Biochemist: A tryptophan sits among the charged helical residues of this site on our target, a response regulatory domain-containing protein. The binder is a nanobody, numbered sequentially rather than by an antibody scheme.

Target: MRKLKILLVDDDLRNSMLLKRFLEEEDYRVTYANNGKEAWELFQPLKPDLVLLDINMPEMDGFQVARKIREKDKSVIIFFLTDRTEISDRLKGFSLKGNDYIPKPFYPEELIAKIRERLGDLDDNENNYRYQLGYIIFDYSLCMIELNSISQKMSVRQADILKILADNINSVVDRNYILDKIWGCDSYSNSLSLNVQITYLRKMLKIDRTLFISSIKKRGYILKVIKATP

Starting binder: QVQLVESGGGLVQAGGSLRLSCAASGSTFSDYSFGWYRQAPGKQRELVAAILTSDSAVYGDFVKGRFTISRGNAKNTVYLQMNSLSVEDTAVYYCAALEMFGGTSSYDYWGQGTQVTVSS

Structural biologist: Every structure and binding effect here is computed, so each is a plausible guess rather than a measurement.

Biochemist: Does the E99Q variant, in the binder's CDR3, hold on to the target more tightly?

Structural biologist: Seemingly not; its predicted grip loosens, and the start remains the running best. Glutamine keeps glutamate's shape but removes its charge. Neither design settles into a reliable pose, so contacts cannot explain the loss.

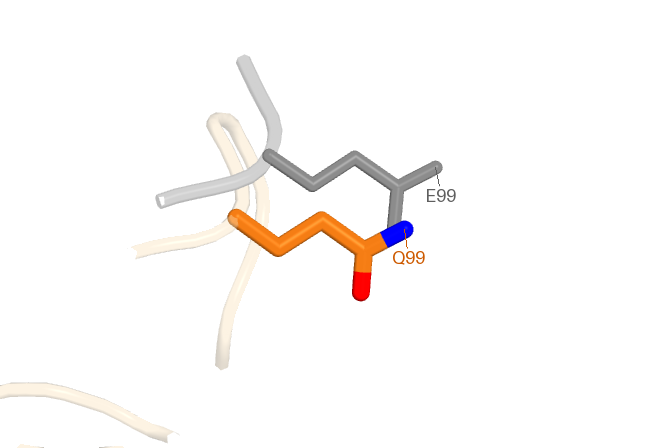
E99Q, with the old side chain gray and the new one orange; target residues, blue in close-ups, are too distant to appear. These views use one predicted model apiece and draw its polar contacts as dashes; the description keeps to bonds found in a majority of the models.

Biochemist: Is it correct to say that S56R, in CDR2, outperforms the running best?

Structural biologist: Yes, it is predicted to bind far better and becomes the running best. The binder now has a well-defined pose, with R56 lying against target E38, forming a salt bridge to it and hydrogen bonding to the backbone of target Y32. Arginine's reach and positive charge probably supply an anchor that serine cannot.

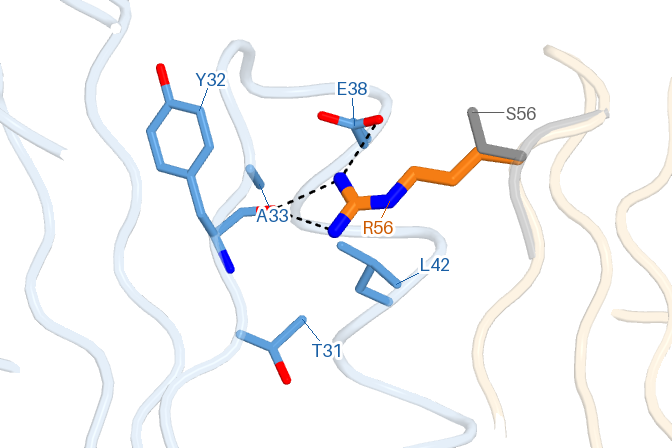
S56R near target Y32, E38 and L42, with the old binder laid onto the new pose.

Biochemist: With R56 in place, should E99Q bind worse than the running best?

Structural biologist: No, it is expected to bind about the same, and it is not kept. Binder E99 only grazes target W40 and Q44, and Q99 makes no lasting contact, so there seems little to lose or gain.

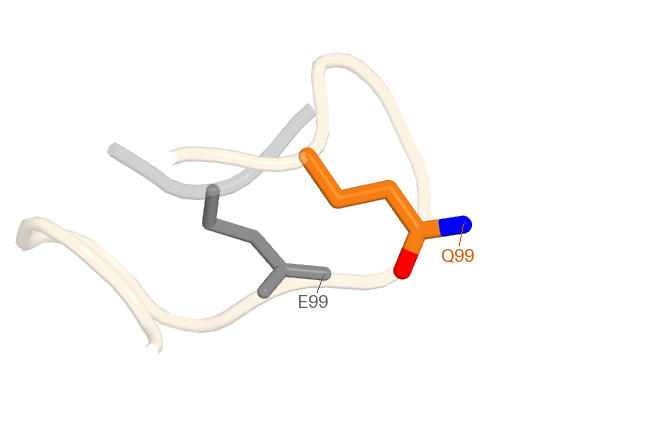
E99Q, with no target residue near enough to draw.

Biochemist: Does R56Y hold on more tightly?

Structural biologist: Seemingly not; its modelled grip loosens sharply, and its placement becomes uncertain. Tyrosine is large and can donate a hydrogen bond, but being neutral, it cannot replace the salt bridge to target E38.

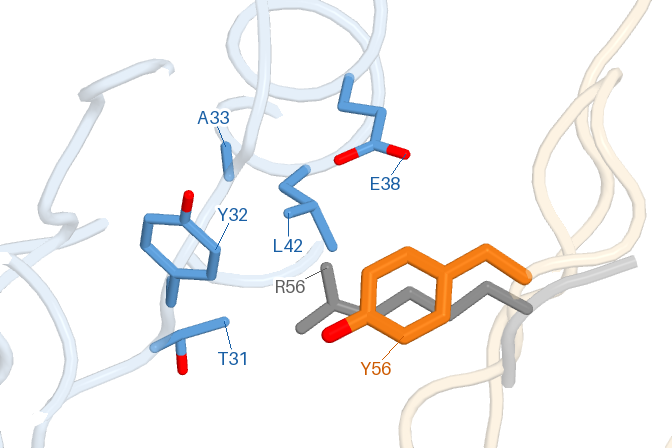
R56Y beside target Y32, E38 and L42.

Biochemist: Is it fair to say that L52W, also in CDR2, outperforms the running best?

Structural biologist: No, it is predicted to underperform by a wide margin. Binder L52 rests against target E41 and L42, whereas the tryptophan variant has no dependable pose. A rigid double ring may be too bulky for a space that suits leucine.

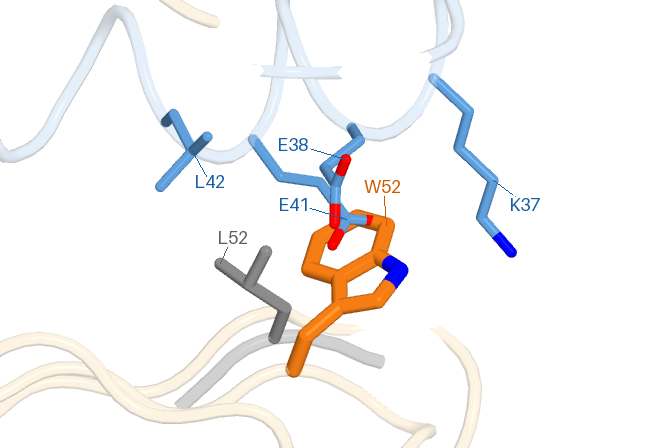
L52W near target E38, E41 and L42, with the variant laid onto the earlier pose.

Biochemist: As we decide what to keep, should T53W bind worse than the running best?

Structural biologist: Yes, far worse in the prediction. Binder T53 hydrogen bonds to target K37 and E41, and also holds E41 through its backbone and by packing. Tryptophan leaves no settled pose, plausibly because it removes the hydroxyl and crowds a close polar fit.

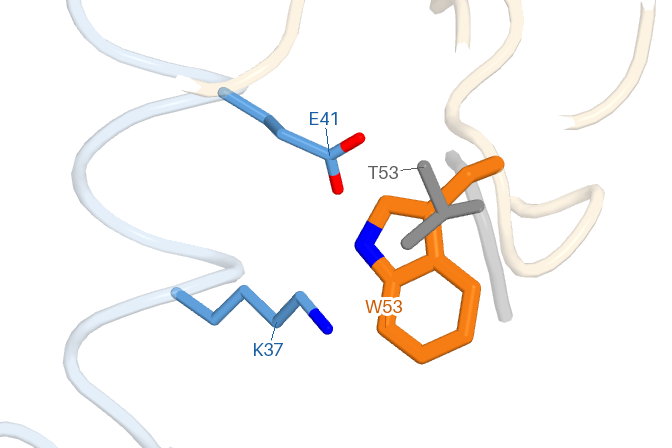
T53W with target K37 and E41.

Biochemist: Does combining T53S, R56S and L98D tighten the hold?

Structural biologist: Apparently not; the computed hold is far weaker, with no clear pose. Serine keeps a hydroxyl at binder position 53, but at 56 it gives up the charge that pairs with target E38. L98D puts a carboxylate where leucine lies against target P45. Their separate costs are unknown, though undoing S56R is a likely contributor.

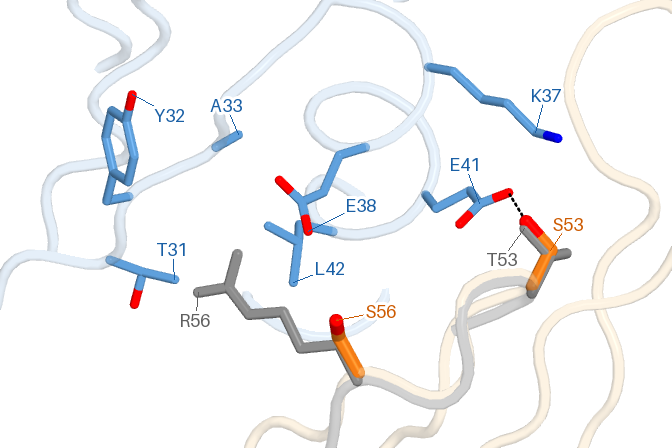
T53S and R56S with target Y32, K37, E38 and E41.

Biochemist: Is it correct that R56I outperforms the running best?

Structural biologist: No, its predicted binding falls far short, and its position is unresolved. Isoleucine's side chain can neither pair with target E38 nor donate a hydrogen bond to the Y32 backbone. Together with serine and tyrosine, it suggests that this position needs a long, positive side chain.

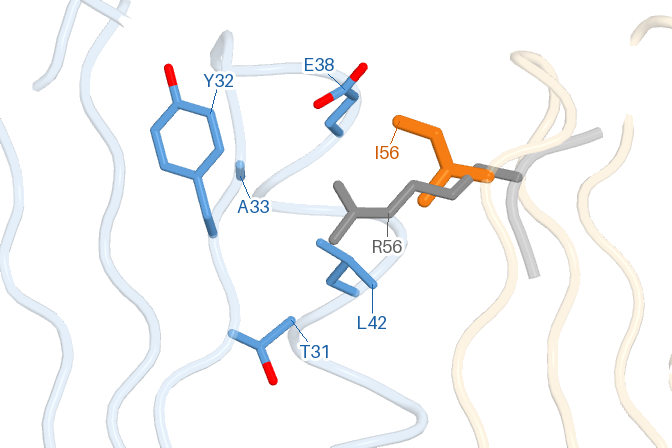
R56I beside target Y32, E38 and L42.

Biochemist: Should a variant with R56K, F101H and S106T bind worse than the running best?

Structural biologist: Yes, it is expected to bind worse. Binder K56 preserves the bonds to target Y32 and E38, though not the packing against E38. H101 loses phenylalanine's contacts with target W40, M60 and K68, while T106, like serine, only brushes the target. The pose shifts, and binder D108 loses its salt bridge to target K72. Lysine looks like a partial substitute, but no single mutation can be blamed.

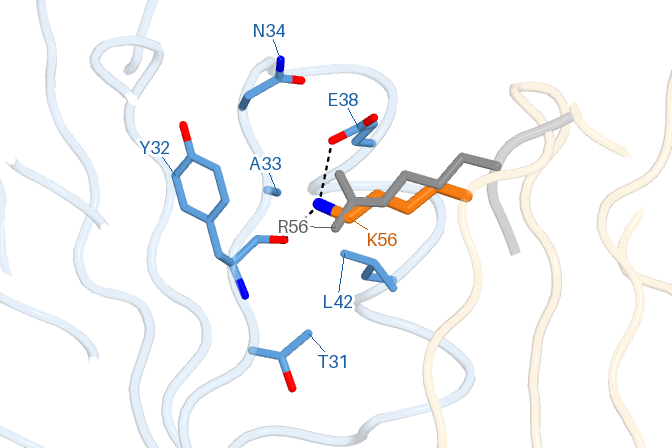
R56K with target Y32, N34, E38 and L42.

Biochemist: Does the variant with L52K, L98N and F101E grip more tightly?

Structural biologist: Seemingly not; its predicted grip is far looser, with no trustworthy pose. Three hydrophobic binder residues become polar or charged: L52 against target E41 and L42, L98 against P45, and F101 against W40, M60 and K68. Despite its many charges, this surface probably needs nonpolar partners too.

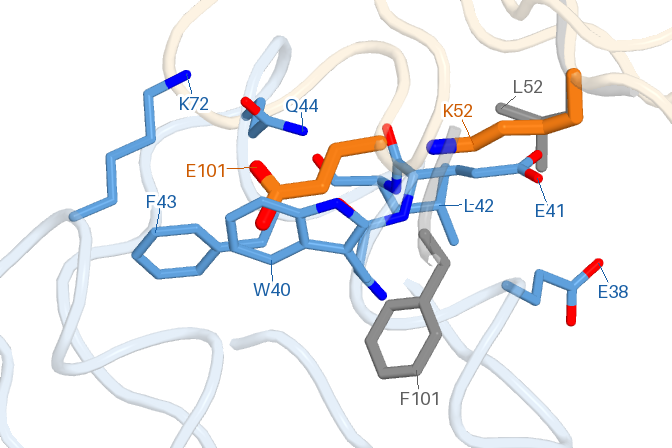
F101E and L52K near target W40, E41 and L42, with the variant laid onto the earlier pose.

Biochemist: Would you say that S105T, in CDR3, outperforms the running best?

Structural biologist: Yes, it is predicted to bind better, and it joins S56R in the running best. The contacts do not explain why: neither residue touches the target consistently, and the salt bridge from binder D108 to target K72 disappears. Threonine's branching might influence the loop's shape, but that is conjecture.

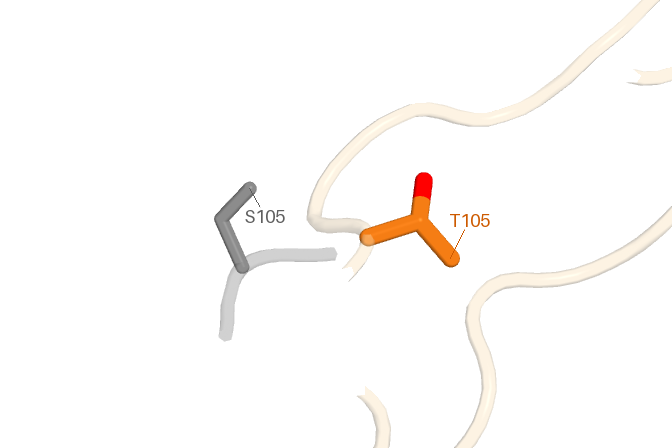
S105T, with the old binder laid onto the new pose and no target residue close enough to show.

Biochemist: Should adding D55G, E99Q and F101W make binding worse?

Structural biologist: No, modelled binding improves, and all three carry forward. In the S105T design, binder F101 touches target K37, W40, M60, V65 and K68. W101 gives up M60, keeps the others and reaches G36 and Q64, so its broader ring may cover this patch better.

Binder E99 has salt bridges to target K68 and K72 in that same design. Q99 loses them but still rests on W40 and keeps its backbone hydrogen bonds to W40 and Q44. Binder position 55 has no persistent contact either way.

Elsewhere, binder M100 gains a backbone hydrogen bond to target W40, and binder L98 gains contact with Q44. Binder S33 trades its hydrogen bond to target E41 for packing, while R56 loses its packing against target E38. The gain belongs to the three mutations together.

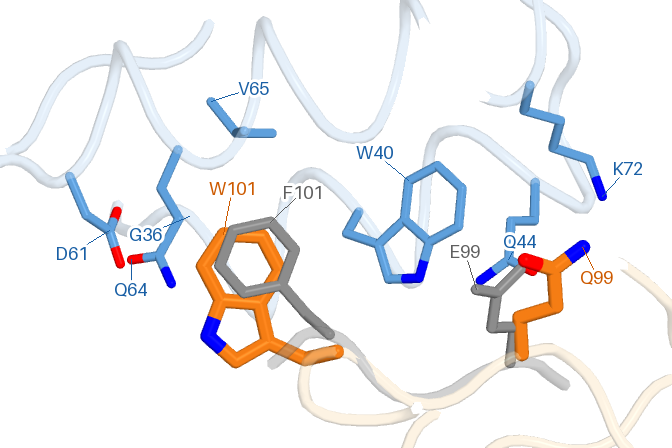
F101W and E99Q among target G36, W40, Q44, Q64 and V65.

Biochemist: Does S33Q in CDR1, together with T53Y and W101Q, give a tighter hold?

Structural biologist: It seems not; the predicted hold weakens greatly. Binder Q33 adds a hydrogen bond to the backbone of target E41, but Y53 loses threonine's hydrogen bonds to K37 and E41, and Q101 keeps none of tryptophan's contacts. The binder shifts, making new links that include a salt bridge from its D108 to target K47, while losing backbone hydrogen bonds to target W40 and K68. The new contacts apparently fail to compensate.

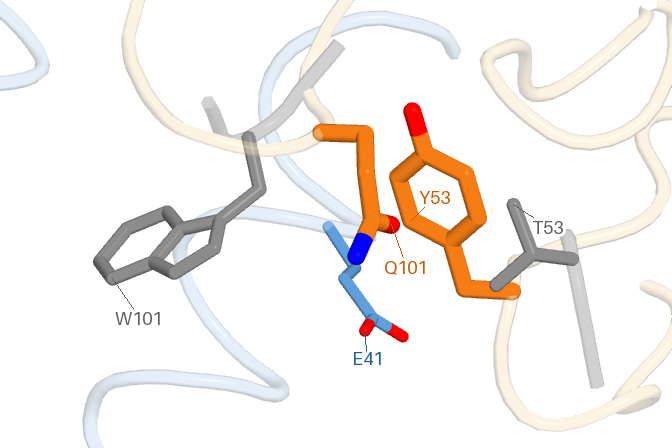
W101Q and T53Y with target E41, the old binder laid onto the new pose.

Biochemist: Is it correct to say that W101L alone outperforms the running best?

Structural biologist: No, it is predicted to bind far worse. Leucine makes no stable contact where tryptophan spans the patch around target W40 and V65. The pose moves, and although some new packing forms, binder T53, R56 and L98 lose theirs against target K37, L42 and P45, respectively. This single mutation suggests that hydrophobicity is not enough at 101, and that a broad aromatic face matters.

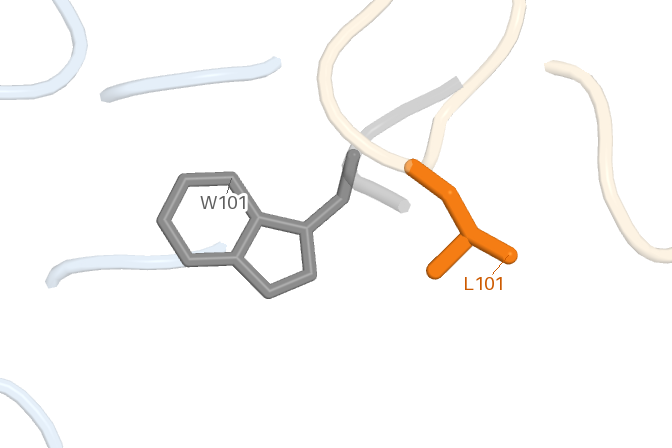
W101L, with the old binder laid onto the new pose and no target residue within drawing range.

Biochemist: Which design comes out best overall?

Structural biologist: The one carrying D55G, S56R, E99Q, F101W and S105T. It is predicted to bind far better than the start, with a confidently modelled interface.

Final binder: QVQLVESGGGLVQAGGSLRLSCAASGSTFSDYSFGWYRQAPGKQRELVAAILTSGRAVYGDFVKGRFTISRGNAKNTVYLQMNSLSVEDTAVYYCAALQMWGGTTSYDYWGQGTQVTVSS

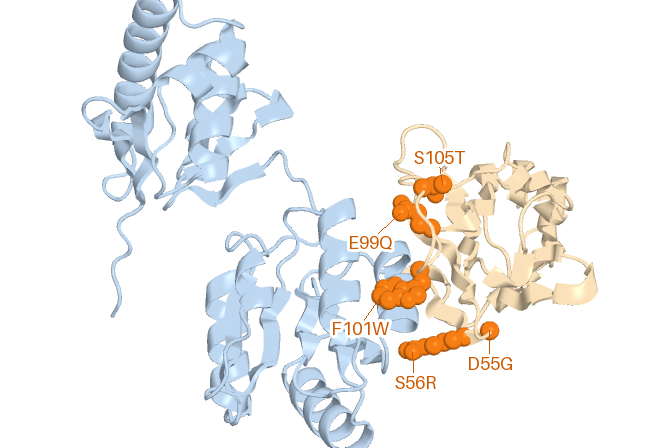
The whole final complex, with the target pale blue, the binder pale orange and side chains that differ from the start as orange spheres.

Biochemist: What does this target want from a binder?

Structural biologist: In CDR2, the predictions favor arginine at 56 to reach target E38 and the Y32 backbone, a small hydroxyl-bearing threonine at 53 for target K37 and E41, and a moderately sized leucine at 52 against E41 and L42.

In CDR3, they favor a large aromatic at 101 beside target W40, leucine at 98 against P45, and a backbone positioned to hydrogen bond with W40, Q44 and K68. Threonine is preferred to serine at 105, for unclear reasons. The binder's L47 and A50 also meet target P45, its V58 meets L46, and its D61 pairs with R29, though no variant tests these.

The predictions disfavor neutral replacements at 56, bulky rings at 52 or 53, and losing the aromatic at 101. They also argue against making 52 and 98 polar, although that evidence comes only from combined mutations.